# Side-chain swaps in a nanobody against a Staphylococcus DUF7448 protein

The target is a DUF7448 domain-containing protein from Staphylococcus.

Target sequence: MYNNYKKFEEIKEEILYKRVTAWTDETLILDDGTVIEIVESEQDCCARAGGIWSNVKLDALITNVKIENEITRPILEDYPDDETESLATVVLYHNQNPIAQGSCYADAGNSDFYYSVCSLKIKDIHYPVVKHG

Starting nanobody, numbered sequentially along the chain: QVQLVESGGGLVQAGGTLKLSCAASGSSVSSLYLAWYRQAPGKQRELVASILLNGSTDYADSVKGRFTISKDNAENTLYLRMNSLKPEDTAVYYCKARKLANGDSYHYWGQGTQVTVSS

The two are predicted to dock like this:
Amino acid sequence: MYNNYKKFEEIKEEILYKRVTAWTDETLILDDGTVIEIVESEQDCCARAGGIWSNVKLDALITNVKIENEITRPILEDYPDDETESLATVVLYHNQNPIAQGSCYADAGNSDFYYSVCSLKIKDIHYPVVKHG
Amino acid sequence: QVQLVESGGGLVQAGGTLKLSCAASGSSVSSLYLAWYRQAPGKQRELVASILLNGSTDYADSVKGRFTISKDNAENTLYLRMNSLKPEDTAVYYCKARKLANGDSYHYWGQGTQVTVSS
């Protein structure tokens, strides 16, 4: 079935002025019970996407969120024309201070022929972070 | 540094079964994006199977229903069980890991193990 998507910027309506109270590799939990998951929201064949939260500072007020450091590069350093991946970092801010980082990737499978999307998921809505393919 | 060491390859007749192992060190398999690739002589390397952090698996169409990827966190080992082997499955099989950290992606490869399927 189809996933429900919104533009990434619309995630602010769900998370601004809340605080992270718990986390796992793929999940942040906010003080009102909101759960933010990093998910593979689209994939075709052998393409994969995903991400991991790190550097999480609990109980700081979220005042901004951005996608940063978008890059596409080869997976095989010796064979740069073979397969590639796209990377991006989701950063939650308290004012100018990073309070959580989501390192996300998406690849395009064998011979870069397919596609994948990494998204943040809240309830049934997906907010795309990085895609490839 | 993550190190990956494959074992379990060999010569097998068509229709046979093999189980490949990939012992990981330097990081837990629970925190790695893991895959098996293969490369036959004169062909491009291709992804055969993958497993995400959450256990979600996927397979190349040519092996679906015959191959099974799995991992064992206690043994820190990735597996590929190969049933109903065909001569077309003859290749060097490589264990591959992706580790995400600090906005970057790090890729690690094993040395490979030969699988030969005879008629």
């Amino acid at each position: 079935m189809y996933n429900n998507y919104k533009k990434f910027e619309e995630i602010k309506e769900e998370i601004l002025y809340k605080r992270v109270t718990a986390w796992t590799d793929e999940t942040l939990i906010l003080d009102d019970g909101t759960v933010i998951e990093i998910v593979e929201s689209e994939q075709d064949c052998c393409a994969r996407a995903g991400g991991i939260w790190s550097n999480v500072k609990l109980d700081a007020l979220i005042t901004n969120v951005k996608i940063e450091n978008e890059i596409t590069r080869p997976i095989l350093e010796d064979y740069p024309d073979d397969e590639t991946e796209s990377l991006a970092t989701v950063v939650l801010y308290h004012n100018q201070n990073p309070i959580a980082q989501g390192s996300c990737y998406a690849d395009a499978g064998n011979s870069d022929f397919y596609y994948s999307v990494c998204s943040l998921k809240i309830k049934d809505i997906h907010y795309p972070v990085v895609k490839h393919g | 540094q993550v190190q990956l060491v494959e074992s379990g390859g060999g010569l097998v007749q068509a229709g046979g079964t093999l189980k490949l192992s990939c012992a990981a060190s330097g990081s837990s398999v629970s925190s790695l994006y893991l895959a098996w690739y293969r490369q036959a002589p004169g062909k491009q390397r291709e992804l055969v199977a993958s497993i995400l952090l959450n256990g979600s698996t996927d397979y190349a169409d040519s092996v679906k229903g015959r191959f099974t990827i799995s991992k064992d966190n206690a043994e820190n080992t990735l597996y590929l069980r190969m049933n109903s082997l065909k001569p077309e499955d003859t290749a060097v099989y490589y264990c591959k890991a992706r580790k995400l950290a600090n906005g970057d992606s790090y890729h690690y490869w094993g040395q490979g193990t030969q699988v030969t399927v005879s008629s």

Every structure and every effect on binding described here is predicted by computation rather than measured.

## 1. A101P

The first candidate carries A101P in CDR3 and scores below the starting design. Alanine only grazes the target's S103, and proline does the same, so the contacts do not explain the result. Proline restricts the backbone and removes an amide hydrogen, which may disturb the preferred shape of the loop. The swap is dropped.

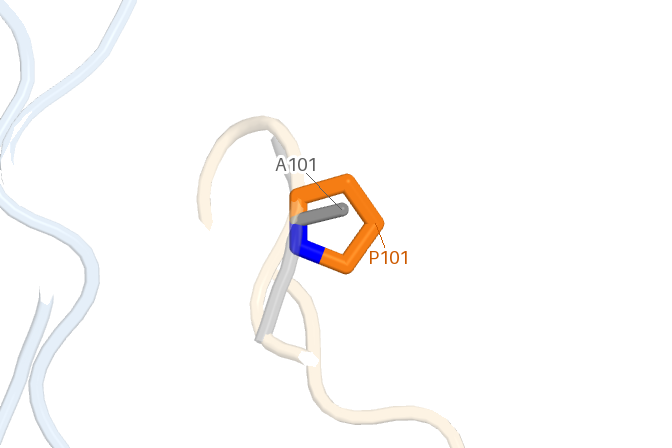
The A101P swap, with the old side chain in gray and the new one in orange; target residues, blue in close-ups, are too distant to be drawn here. In every panel, a dashed line is a polar contact in that particular model; the description keeps to bonds found in a majority of the models.

## 2. Y59F, L100V, G103P and S105G

Combining Y59F in CDR2 with L100V, G103P and S105G in CDR3 is predicted to be severely damaging, and the starting design stays. The candidate cannot be placed reliably on the target, so only the old contacts offer clues.

Binder Y59 is peripheral, but L100 lies against the target's G51, I52, S103 and Y105, and the backbone of G103 hydrogen-bonds to target S103. Binder S105 bonds to the target's R73 and E85 and rests on its L87. Altering both packing and backbone flexibility may unseat CDR3, although no single swap can be blamed.

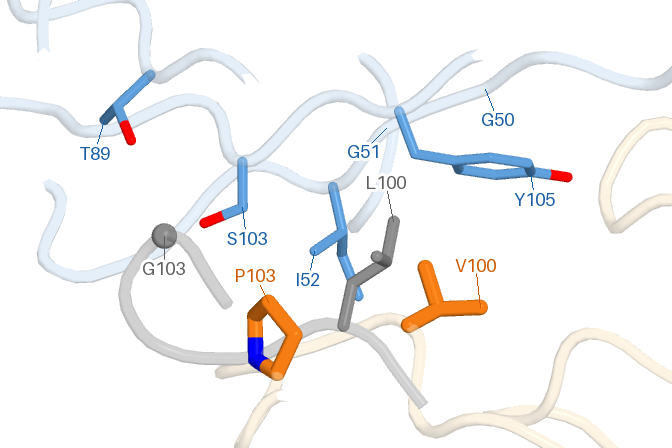
L100V and G103P, overlaid on the earlier pose beside target G50, G51, I52, T89, S103 and Y105.

## 3. S50P and A101G

With S50P in CDR2 and A101G in CDR3, the candidate scores far below the starting design and is discarded. No dependable binding mode emerges. Binder S50 normally packs against target R48 and hydrogen-bonds to it, whereas A101 hardly reaches the target. Proline lacks the hydroxyl and fits poorly in a strand, making it the likelier cause, though the two swaps are not separated.

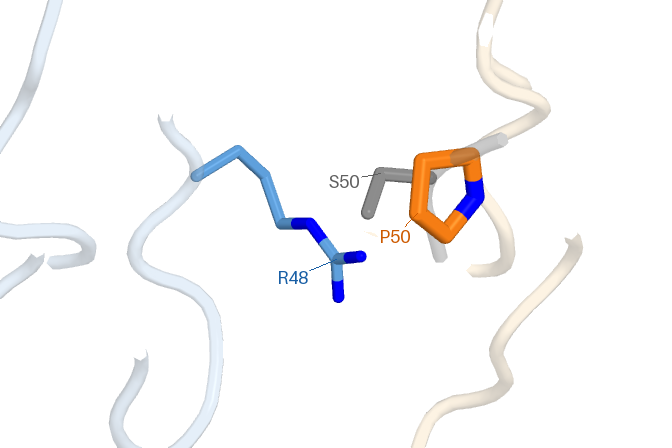
S50P next to target R48.

## 4. R98K and L100V

The CDR3 pair R98K and L100V is computed to be strongly unfavorable relative to the starting design, and neither is kept. Binder R98 forms salt bridges with the target's E85 and D107, and both packs against and hydrogen-bonds to its Y105. Lysine retains the charge but lacks the flat guanidinium group that can serve several partners, while valine has less reach than leucine. Either loss could explain why no credible complex is obtained.

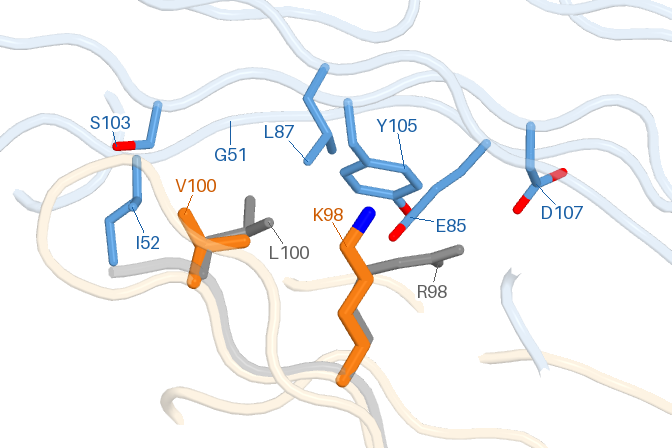
R98K and L100V, superimposed on the earlier pose among target G51, I52, E85, Y105 and D107.

## 5. S105I

On its own, S105I in CDR3 is predicted to be highly deleterious, so the starting design is retained. The serine hydrogen-bonds to target E85 and sits against target L87, while its backbone bonds to target R73. With isoleucine, the nanobody's placement becomes uncertain. A bulky, branched side chain probably does not fit where the loop runs so close to the target.

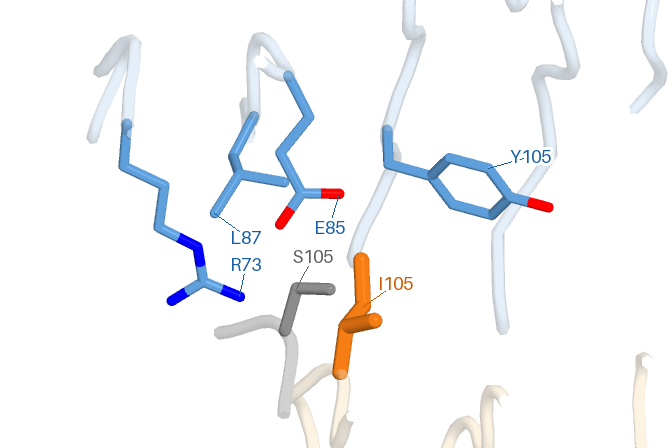
S105I with target R73, E85, L87 and Y105.

## 6. S105N

A polar swap at the same position, S105N, scores far below the starting design and is also dropped. Asparagine could in principle donate a hydrogen bond to target E85, as serine does, yet no trustworthy pose is found. Since larger polar and nonpolar residues both fare badly, size appears to be the constraint.

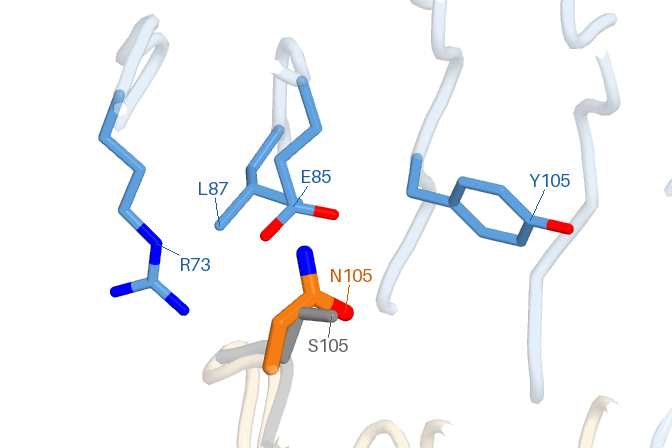
S105N, laid over the earlier pose near target R73, E85, L87 and Y105.

## 7. L52F

The CDR2 swap L52F is computed to be very unfavorable against the starting design. Leucine packs against the target's E40 and R48, while phenylalanine keeps only R48 and the nanobody shifts. Binder Y33 loses its packing on target G50, and binder S50 its packing on R48. A backbone hydrogen bond to target N110 passes from binder L47 to R45, and L47 meets target C46. The rigid ring seems to be accommodated only by moving the interface, and leucine stays.

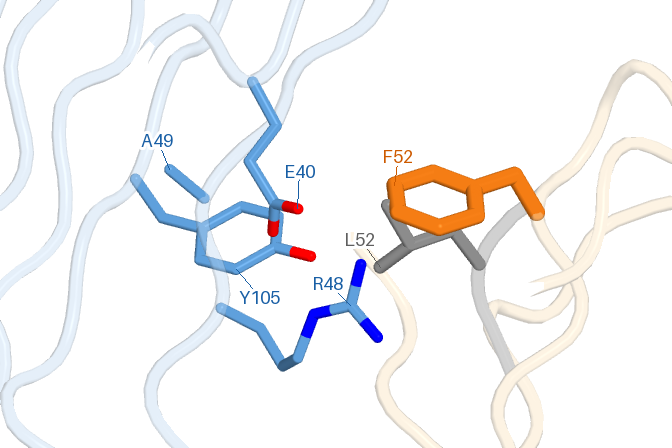
L52F beside target E40, R48, A49 and Y105.

## 8. N54G

N54G, in CDR2, is predicted to be advantageous over the starting design, and this candidate becomes the best design so far. Both residues merely brush target E26. The contact gained lies elsewhere, between framework L47 and target C46. Glycine may let the CDR2 turn settle differently, but the local contacts offer no clear explanation.

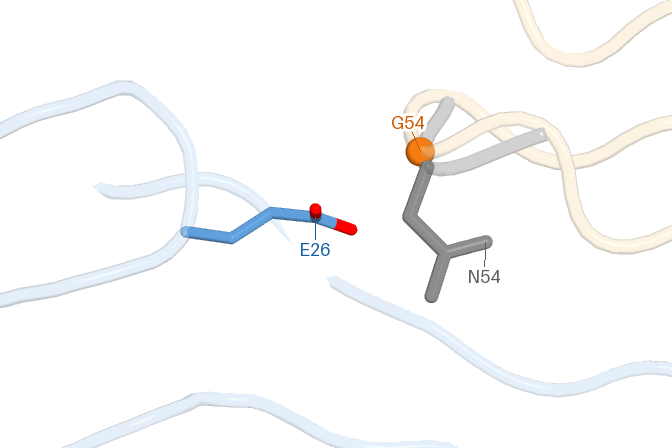
N54G near target E26.

## 9. G54K, D58G, Y59F and L100F

This candidate joins G54K, D58G and Y59F in CDR2 to L100F in CDR3, and it scores below the best design so far. The lysine gains packing against target E26, and F100 adds target I52 to the leucine's contacts. Binder F59 remains marginal, while G58 gives up the aspartate's hydrogen bond to target Q43 and most of its contact with target R48.

Elsewhere, binder R98 loses its hydrogen bond to target Y105 and its salt bridge to target D107, and binder Y33 no longer rests on target G50. These losses plausibly outweigh the new packing. None of the swaps is carried forward.

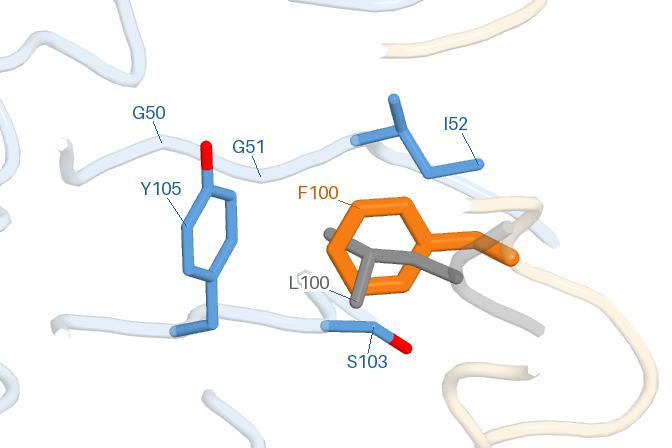
L100F among target G50, G51, I52, S103 and Y105.

## 10. R98V and N102G

Together, the CDR3 swaps R98V and N102G are predicted to be very damaging to the best design so far, and both are dropped. Valine still touches target Y105 but cannot hydrogen-bond to it or pair with target E85 and D107. Binder position 102 loses only glancing contacts. The nanobody also moves, costing Y33 its packing on target Y105 and L47 its contacts with target C46 and N110. This suggests that the arginine helps orient the whole binder, although N102G may contribute.

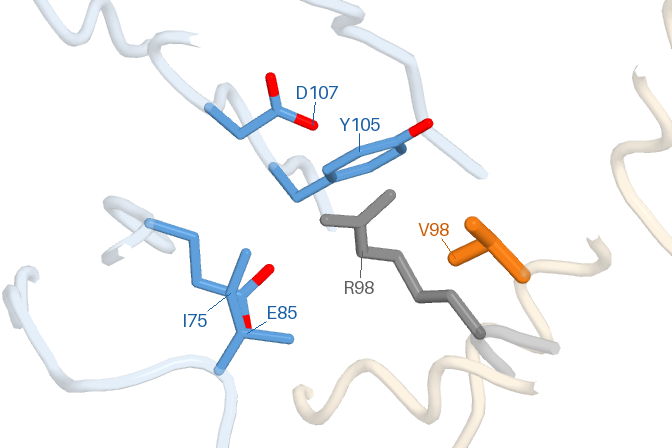
R98V with target I75, E85, Y105 and D107.

## 11. L52Y, S56N, N102S and G103N

A candidate with L52Y and S56N in CDR2, plus N102S and G103N in CDR3, scores far below the best design so far and is set aside. New hydrogen bonds do form, from binder Y52 to target E40 and R48, from binder N103 to target N69 and T89, and from the binder's G54 backbone to target E26. Binder S102 stays peripheral.

However, binder position 56 loses its bonds to target R48, and position 103 its backbone bond to target S103. Binder Y33, L47 and S50 lose the same contacts as with L52F, which hints that a ring at 52 is again disruptive. Added hydrogen bonds need not compensate for displaced ones.

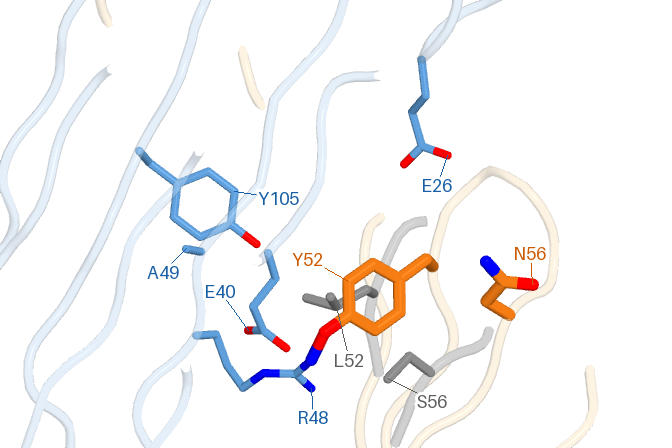
L52Y and S56N beside target E26, E40, R48, A49 and Y105.

## 12. G54S and D58A

G54S and D58A, both in CDR2, are together predicted to be beneficial, giving a new best design so far. Serine, like glycine, only skims target E26. Alanine forfeits the hydrogen bond to target Q43 but still packs against target R48, so that bond and the negative charge appear dispensable. In CDR1, S31 gains a hydrogen bond to target D25. This may account for the improvement, but it cannot be assigned to either swap.

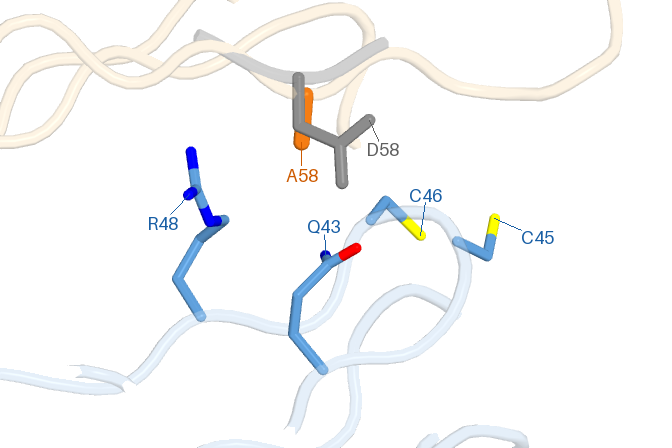
D58A near target Q43, C45, C46 and R48.

## 13. Y33R

In CDR1, Y33R is computed to be sharply unfavorable compared with the best design so far, and it is rejected. The tyrosine covers the target's G50, I52 and Y105 and hydrogen-bonds to the backbone of its G51. Glycines in a strand leave a flat surface well suited to an aromatic ring. A flexible, charged arginine presumably covers it poorly, and the candidate has no well-defined position on the target.

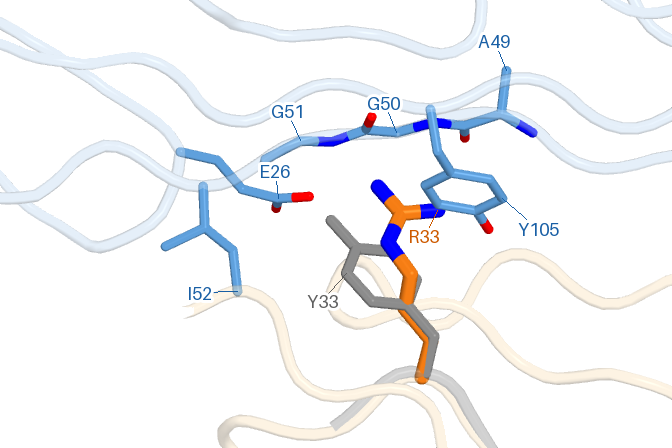
Y33R, placed on the earlier pose with target E26, A49, G50, G51, I52 and Y105.

## 14. Y33F, S54N, T57D and S105A

Y33F in CDR1, S54N and T57D in CDR2, and S105A in CDR3 jointly score above the best design so far, and all are carried forward. Phenylalanine loses the hydrogen bond to target G51 but packs across target G50, G51, I52 and Y105, suggesting that the ring matters more than the hydroxyl. Binder A105 cannot bond to target E85 as serine does, yet it keeps the packing on target L87 and shows the backbone bond to target R73 seen at the start. This fits a size limit at that position.

Binder N54 and D57 make only faint contact, and framework Q44 gains packing against target Y79. No swap is isolated here, but the return of asparagine indicates that position 54 does not require glycine.

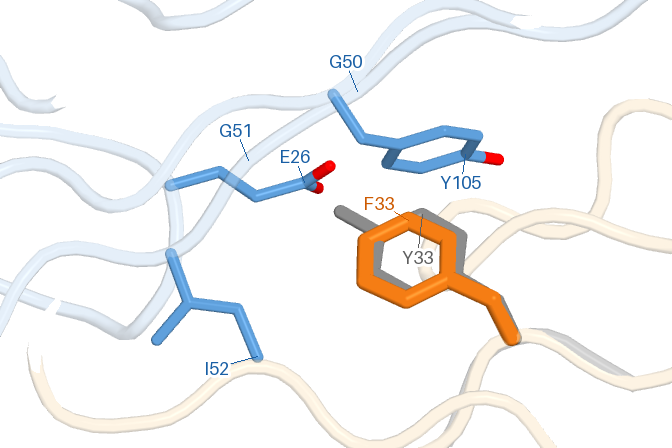
Y33F with target E26, G50, G51, I52 and Y105.

## 15. S31T, F33P, S50T and R98E

The combination of S31T and F33P in CDR1, S50T in CDR2 and R98E in CDR3 is predicted to be severely deleterious, leaving the best design so far unchanged. No reliable complex is modelled. Proline removes the ring that covers target G50 and G51, and glutamate would put a negative charge beside target E85 and D107. The threonines keep hydroxyls but add bulk near target D25 and R48. Chemistry points mainly to F33P and R98E, though their shares are unknown.

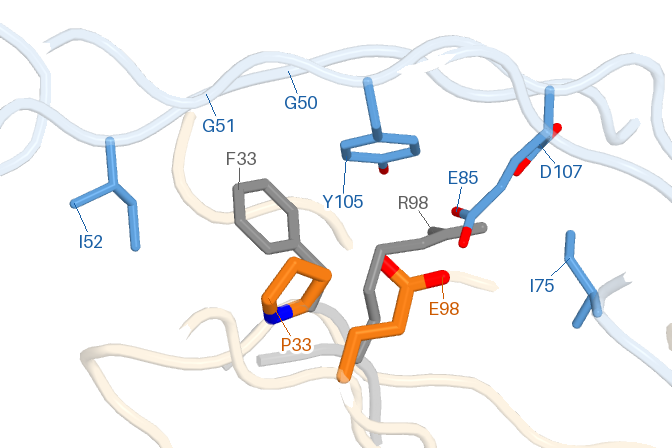
R98E and F33P, overlaid on the earlier pose with target G50, G51, I52, E85, Y105 and D107.

## The resulting design and what the predictions favor

Candidate 14 is the best overall. It differs from the start by Y33F, T57D, D58A and S105A, scores far above it, and has a confidently predicted interface.

Final sequence: QVQLVESGGGLVQAGGTLKLSCAASGSSVSSLFLAWYRQAPGKQRELVASILLNGSDAYADSVKGRFTISKDNAENTLYLRMNSLKPEDTAVYYCKARKLANGDAYHYWGQGTQVTVSS

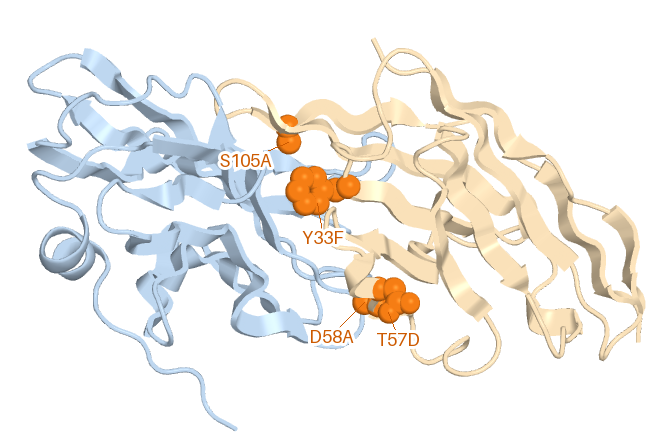
The whole final complex, with the target in pale blue, the binder in pale orange and the side chains that differ from the start as orange spheres.

The predictions favor an aromatic ring at binder position 33 and leucine at 100, covering the target's surface around G51 and Y105. They favor arginine at 98, bridging target E85 and D107, although positions 98 and 100 are only ever changed alongside others. Binder position 105 suits a small residue, alanine or serine, whose backbone can bond to target R73. Nearby, binder G103, D104 and H107 engage the target's S103, R73 and E85, respectively.

Around target R48, the favored binder residues are serines at 50 and 56, leucine at 52 and alanine at 58, while position 54 accepts several small or polar residues. Binder S31 and L53 meet target D25, and framework Y37, Q44, L47 and W109 extend the interface.

The predictions disfavor arginine at binder position 33, rings at 52, larger side chains at 105 and proline at 101. Every combination that replaces R98 or puts proline at a contact position also scores far below the design it comes from.